# Recognition of TusB by a nanobody

The surface covered by this nanobody comprised an acidic helix, the loops flanking it and parts of neighbouring strands. It belonged to the sulfurtransferase complex subunit TusB from unclassified Candidatus Rokubacteria. All structures and binding outcomes described here were computed, not measured.

Target sequence: MPHVLHLFKAPVPSHALSVIRRQSREPDTTLTVVLMQGAEIPPLPSGVRVQRLAEESSLPGADILTYADLLDLIFSADQVISW

Starting nanobody: QVQLVESGGGLVQAGGSLRLSCAASGLDVSKYIMAWFRRAPGKEREFVAAISPFLDRTYYADSVKGRFTISRDHAKNTVSLQMNSLRPEDTAVYYCAATLPITSSLLVREEYYDYWGQGTRVTVSA

A model of the two together, with the target as the first chain:
Amino acid sequence: MPHVLHLFKAPVPSHALSVIRRQSREPDTTLTVVLMQGAEIPPLPSGVRVQRLAEESSLPGADILTYADLLDLIFSADQVISW
Amino acid sequence: QVQLVESGGGLVQAGGSLRLSCAASGLDVSKYIMAWFRRAPGKEREFVAAISPFLDRTYYADSVKGRFTISRDHAKNTVSLQMNSLRPEDTAVYYCAATLPITSSLLVREEYYDYWGQGTRVTVSA
């Protein structure tokens, strides 16, 4: 049931990847990763939802969050970790 | 264990109104995108309306805009769909659904919803 939200801007620290990989092995934990300001992340385990926050110059896309969508995620999460 | 239970369906004449309710247990409706979908006989399920956690932002299918209103009751942990000016084409089984927040452009896609009720039947007679 716990929802953990990880927020990244560039550069993405390598120790954050270790944390996410460990959390992904916990049963009943849902992980969402939001990439901001050009952050890039290597592939994550199956079941981790990865989404990107829109920039002013970004074209809309299926996995592109608006700022309002990001606020939905922050409001819904049990834990928010900003890197 | 999450459970969504719809109620309020029935038979109504065209031009009438119904209010559907979705009672949730095992999740907090204030933290989820809550939505209504419907399935008419012989058709695939289609999006009707959704309400998001932040500021209760609402989204509607074009076919129901101005006639249907989705709302949330935090104290009762329920979501409702007020359906006014009903038409025979609104006849369907209506399903309550829930997902953790996703980009708003995907709210219409049923495959992104994790939890589903069993549905309540609405019949609108001519």

Numbering is sequential along each chain and follows no antibody scheme. Residues belong to the binder unless identified as the target's.

Initially, K31 in CDR1 formed a salt bridge with target D78. CDR2 lay against the helix, where R57 paired with target D69 and D72, while CDR3 reached across helix, strands and loop. Each trial mutated the best design so far, called the parent, and was compared with it.

## Trial 1: S52T

S52T, in CDR2, was predicted to favor binding and was carried forward. Threonine kept serine's hydrogen bond to target D72. P53 gained contact with target S76, and L55 with target A68 and L71, while T103 lost a hydrogen bond to target D69. The added methyl group may have settled CDR2 against the helix.

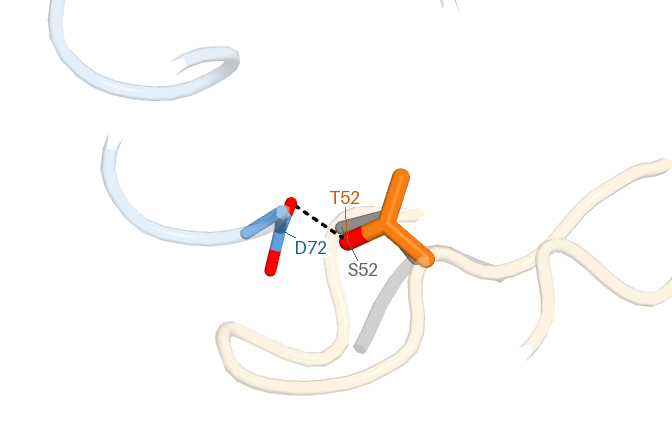
S52T beside target D72, with the old side chain gray, the new one orange and target residues blue. Only one of the repeated predictions is pictured each time, with dashes for its possible hydrogen bonds; some don't hold up in repeat predictions, and the text doesn't count them.

## Trial 2: T99W+I102N+L106I

Predicted binding after T99W+I102N+L106I was greatly reduced, and no reliable pose emerged. In the parent's CDR3, T99 had hydrogen-bonded to target R49, I102 had grazed that same arginine, and L106 had rested on target A62. Added bulk, polarity or altered branching could each have been responsible.

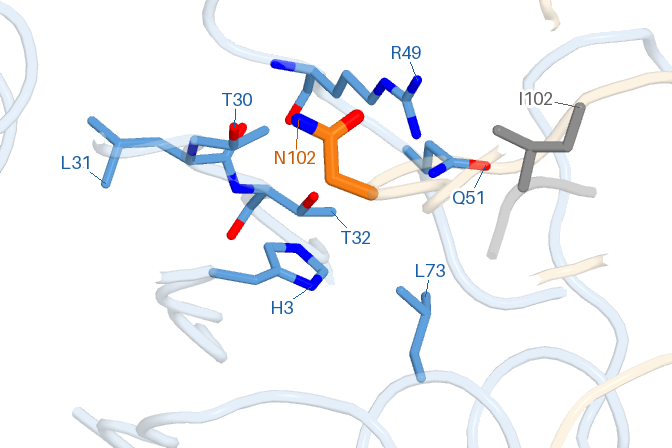
I102N laid onto the parent's pose, near target H3, T30, R49 and Q51.

## Trial 3: F54N+I102V+T103F

F54N+I102V+T103F was computed to be strongly affinity-reducing, leaving no credible complex. F54 had lain against target D72 and F75, and T103 against target D63, I64 and L65. Phenylalanine at 103 may have crowded that loop, although its effect was not isolated.

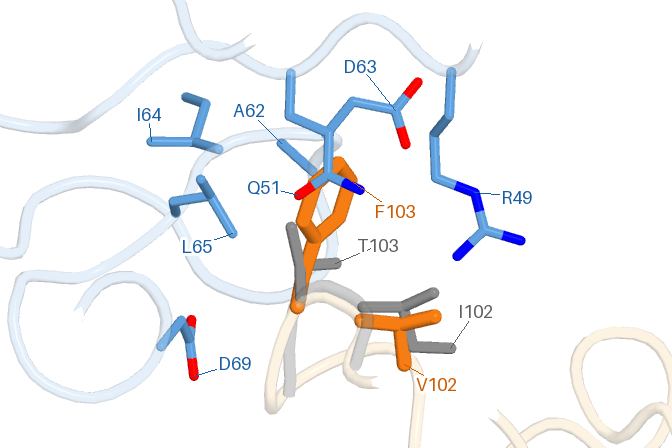
T103F and I102V near target R49, Q51 and A62 through L65.

## Trial 4: F54V

F54V had a neutral influence on predicted binding and was not kept. Valine preserved the backbone hydrogen bond to target D72 and the packing against target D72 and F75, and also touched target S76. An aromatic ring appeared unnecessary here.

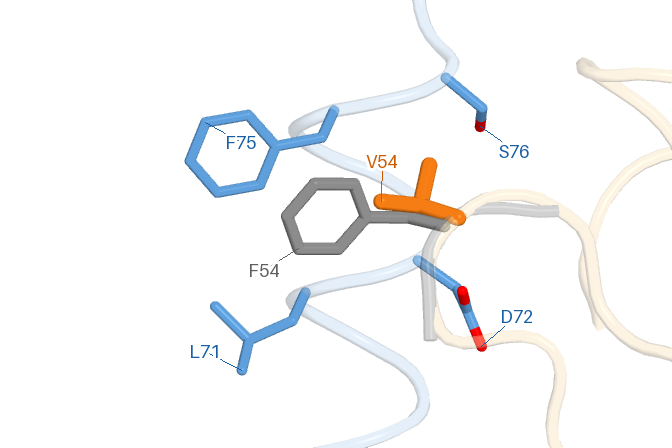
F54V beside target L71, D72, F75 and S76.

## Trial 5: S105N

Modelled binding after S105N was essentially unchanged. Serine had only skimmed target G61 and A62, whereas asparagine lay against that glycine and hydrogen-bonded to its backbone. The new bond perhaps only repaid the cost of displacing water, and the parent stood.

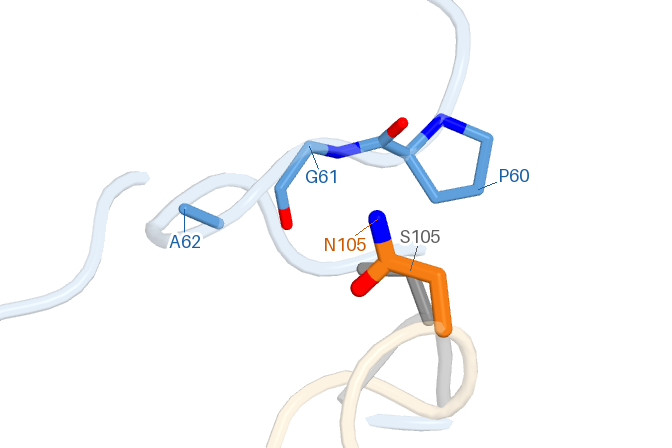
S105N beside target P60, G61 and A62.

## Trial 6: Y115A

Y115A was predicted to be affinity-neutral and was set aside. Alanine gave up tyrosine's glancing contact with target M1, and T103 no longer packed against target D63. Neither contact seemed to contribute much.

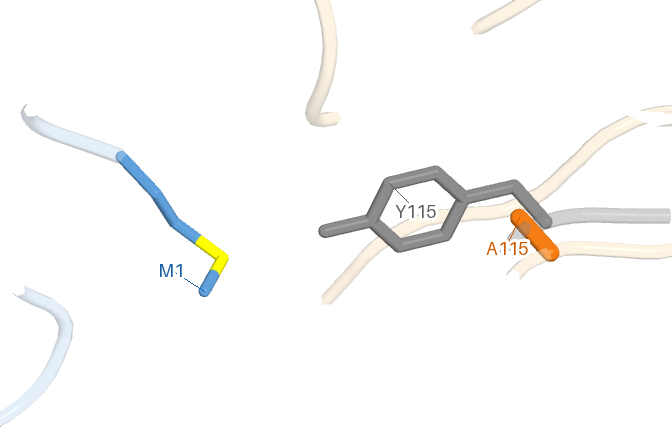
Y115A near target M1.

## Trial 7: L55V

L55V, in CDR2, strongly disfavored modelled binding, and the nanobody could not be placed reliably. Leucine had covered target A68, L71 and D72, with its backbone hydrogen-bonded to the aspartate. Valine, shorter and branched nearer the backbone, may have failed to reach this patch or distorted the loop.

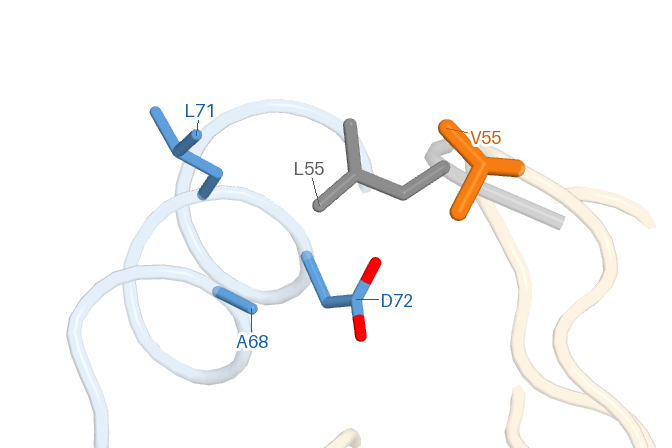
L55V beside target A68, L71 and D72.

## Trial 8: P53E+S104G+Y115L

After P53E+S104G+Y115L, predicted binding fell sharply, with no dependable pose. P53 had rested against target D72 and S76, S104 had hydrogen-bonded to target D69, and Y115 had been peripheral. Replacing a rigid proline with a negative charge beside the acidic helix was a plausible but unproven cause.

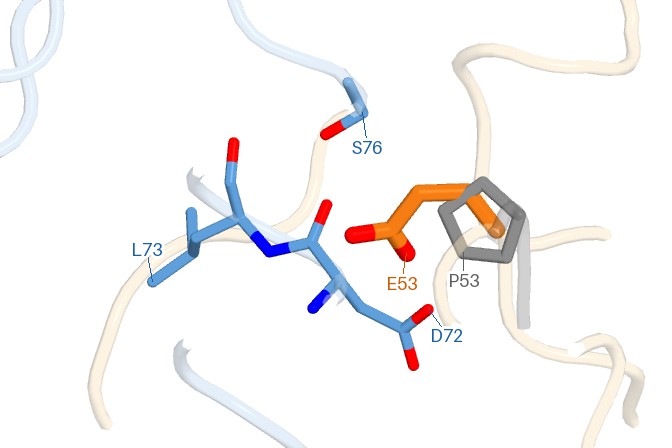
P53E laid onto the parent's pose, beside target D72, L73 and S76.

## Trial 9: S104K

S104K was computed to be affinity-neutral and was not adopted. Serine had hydrogen-bonded to target D69 through both backbone and side chain, while lysine found no lasting contact despite its complementary charge. Those bonds therefore appeared dispensable.

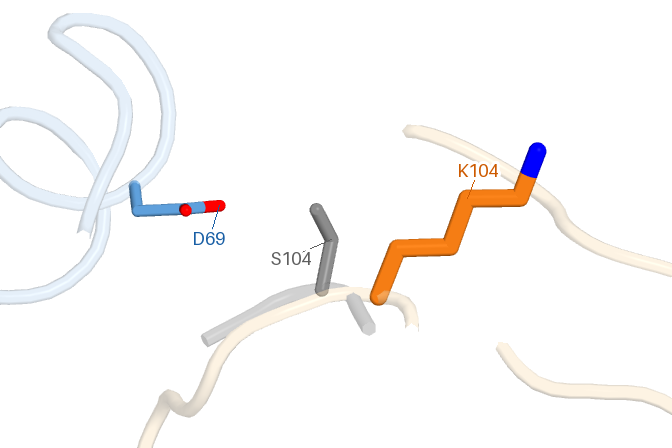
S104K near target D69.

## Trial 10: R57A

R57A was predicted to disfavor binding. Alanine lost arginine's salt bridges to target D69 and D72 and its packing against target A68. New hydrogen bonds from T103 and S105 did not compensate, suggesting that charge pairing with the helix mattered.

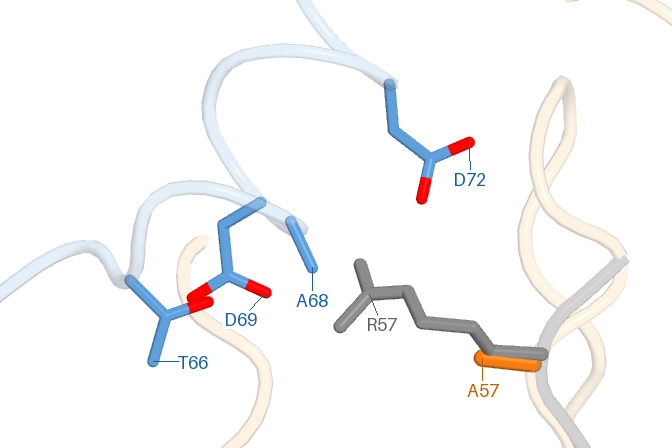
R57A beside target T66, A68, D69 and D72.

## Trial 11: T52V+F54P+T99I

Computed binding after T52V+F54P+T99I was much weaker, and no convincing complex formed. The mutations removed the hydroxyls linking T52 to target D72 and T99 to target R49. Proline, which lacks an amide hydrogen, may also have broken the backbone bond from position 54 to target D72. These effects could not be separated.

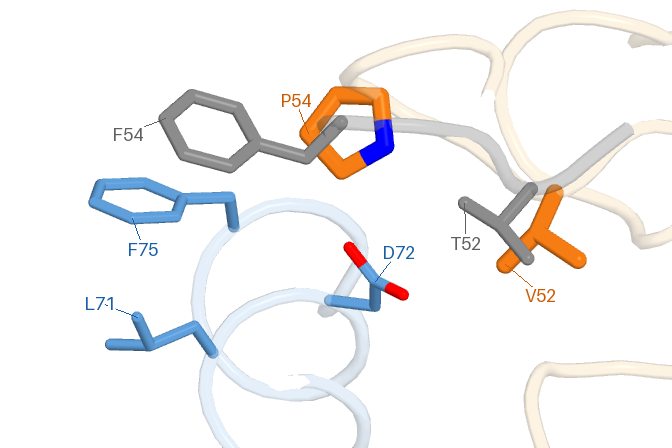
F54P and T52V beside target L71, D72 and F75.

## Trial 12: L55E

L55E was predicted to be affinity-reducing. Glutamate held none of leucine's contacts with target A68, L71 and D72. Its neighbours P53 and F54 lost some packing, and R57 lost its salt bridge to target D69. A carboxylate probably suited neither the nonpolar patch nor the adjacent acids.

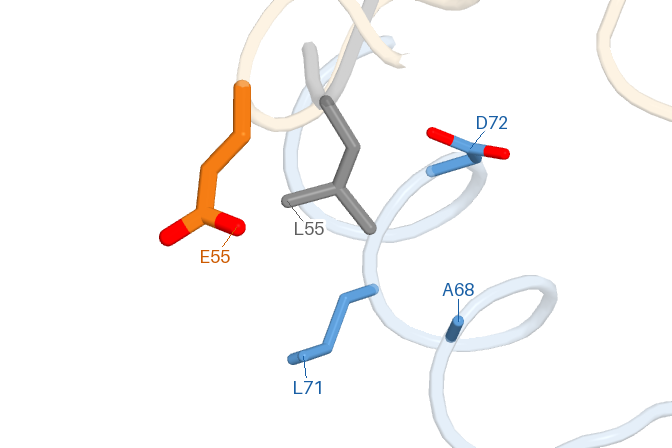
L55E beside target A68, L71 and D72.

## Trial 13: S104T

S104T had little influence on modelled binding, and serine stayed. Threonine only brushed target D69, where serine had made hydrogen bonds, while T103 gained a bond to that aspartate. As with lysine, the position appeared tolerant.

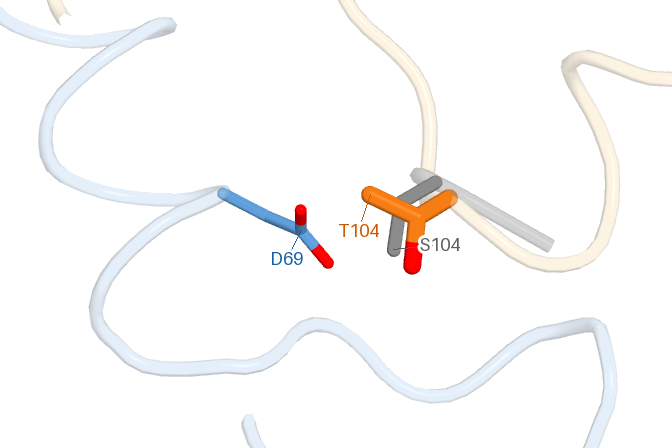
S104T near target D69.

## Trial 14: T99S

Predicted binding after T99S was about the same, so the parent remained. Serine did not maintain threonine's hydrogen bond to target R49, and T103 again gained one to target D69. The lost bond seemed minor or readily offset.

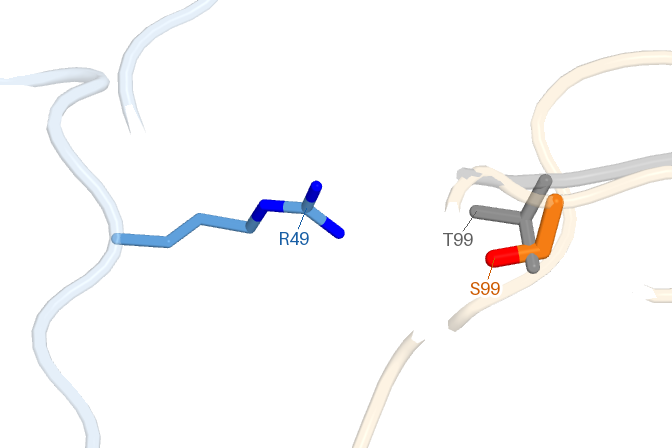
T99S near target R49.

## Trial 15: T99V+T103V+S105K

T99V+T103V+S105K was computed to be affinity-enhancing and became the parent. V103 kept the backbone hydrogen bond to target Q51 and the packing against target D63, I64 and L65, but lost threonine's bond to the backbone of target A62. Target R49 lost its hydrogen bond with position 99 and its salt bridge with binder D114, while K105 merely grazed target P60 and G61.

These contacts did not explain the gain. A nonpolar residue at 103 may have been cheaper to bury, or lysine may have complemented the acidic surface, but no mutation could be credited individually.

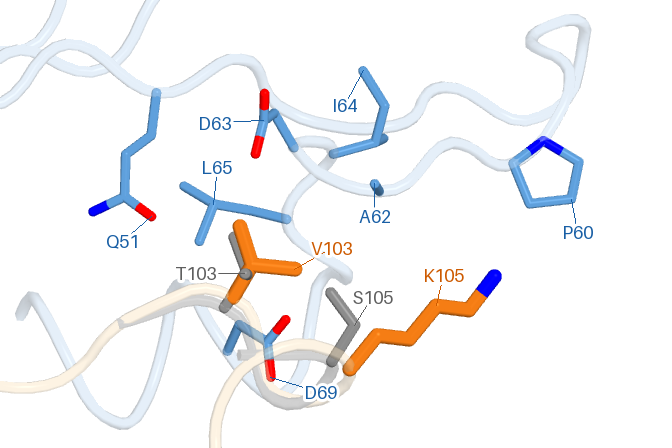
T103V and S105K near target Q51, P60 and A62 through L65.

## Trial 16: K31F+R57Y+I102L

K31F+R57Y+I102L strongly disfavored predicted binding and yielded no trustworthy pose. The aromatic replacements removed the charges that had paired K31 with target D78 and R57 with target D69 and D72, while I102 had lain against target R49. Lost charge pairing was a likely contributor, consistent with R57A.

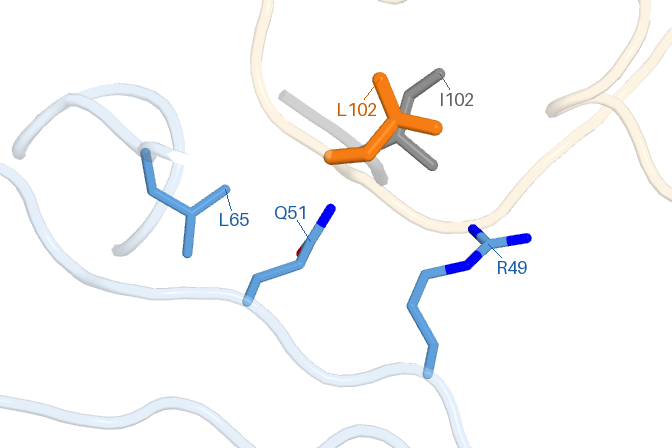
I102L near target R49, Q51 and L65.

## Trial 17: V103P

Modelled binding after V103P improved, and the mutation was carried forward. Proline exchanged the backbone hydrogen bond to target Q51 for packing against it, and stayed in contact with target D63, I64 and L65. L106 gained contact with target D63, while P101 drew away from target S76 and I102 from target R49. The ring may have held CDR3 in a shape suited to the target loop.

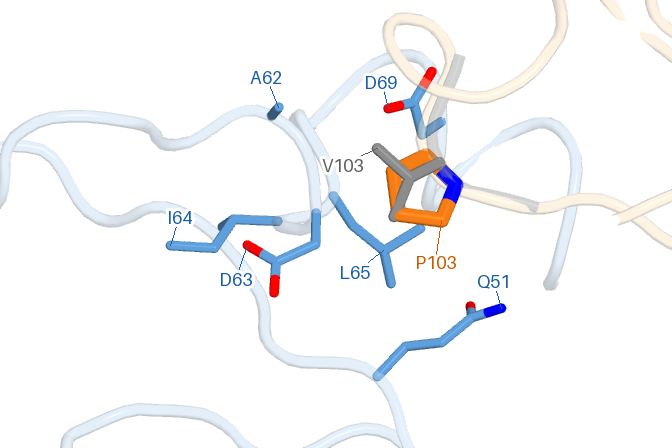
V103P beside target Q51, A62 through L65, and D69.

## Trial 18: L55W

L55W was predicted to be affinity-reducing. Tryptophan still touched target A68 and L71, kept the backbone bond to target D72 and added a hydrogen bond to the backbone of target A68. However, it no longer packed against target D72, and neighbouring contacts shifted. The large ring probably fitted the helix less well than leucine.

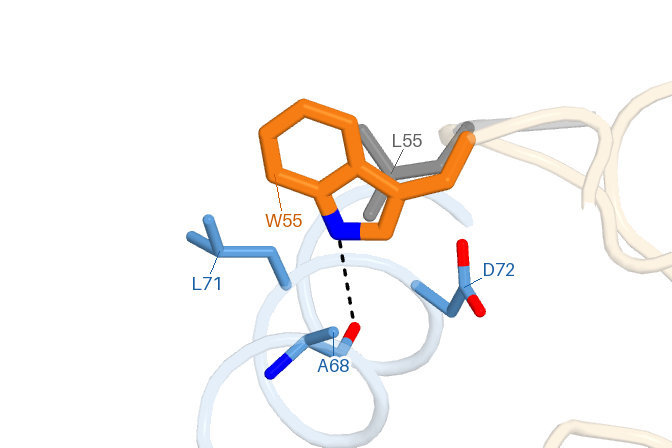
L55W beside target A68, L71 and D72.

## Trial 19: I102W

I102W had a neutral influence on computed binding and was not retained. Isoleucine had lightly touched target R49, Q51, L65 and D69, whereas tryptophan settled against the arginine. The site seemed to accommodate bulk without rewarding it.

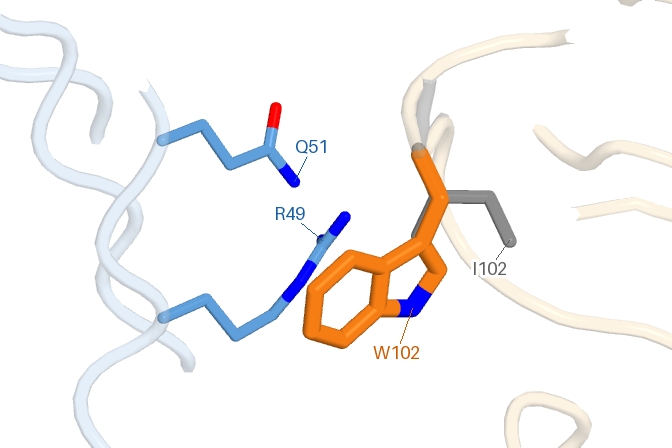
I102W beside target R49 and Q51.

## The resulting design

The best design came from trial 17 and carried S52T+T99V+T103P+S105K relative to the start. It was predicted to bind far better than the starting nanobody, with moderate confidence in its modelled interface.

Final sequence: QVQLVESGGGLVQAGGSLRLSCAASGLDVSKYIMAWFRRAPGKEREFVAAITPFLDRTYYADSVKGRFTISRDHAKNTVSLQMNSLRPEDTAVYYCAAVLPIPSKLLVREEYYDYWGQGTRVTVSA

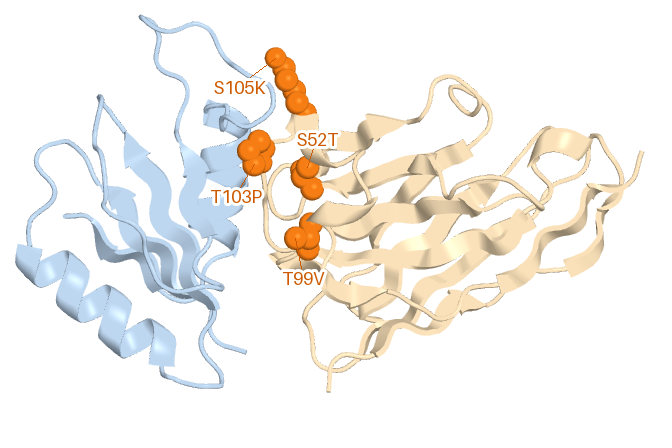
The final complex, with the target pale blue, the binder pale orange and side chains that differ from the start as orange spheres.

## What the target wanted from a binder

Along the target helix, the predictions favored close fit and complementary charge: threonine at 52 bonding to target D72, arginine at 57 pairing with target D69 and D72, and leucine at 55 covering target A68 and L71. Position 55 was especially selective, since smaller, larger and acidic replacements all fared worse. K31 and P53 also held contacts, but were changed only in combinations, leaving their individual importance uncertain.

Against the target loop from D63 to L65, the predictions favored a compact, nonpolar residue at 103, with proline preferred to valine. Positions 54, 99, 102, 104, 105 and 115 tolerated the single replacements tried, and an extra hydrogen bond did not ensure better predicted binding.

The predictions argued against replacing L55 or removing the charge of R57. More tentatively, because the evidence came from combined mutations, they also discouraged an acid at 53, proline at 54 and a bulky aromatic side chain at 103.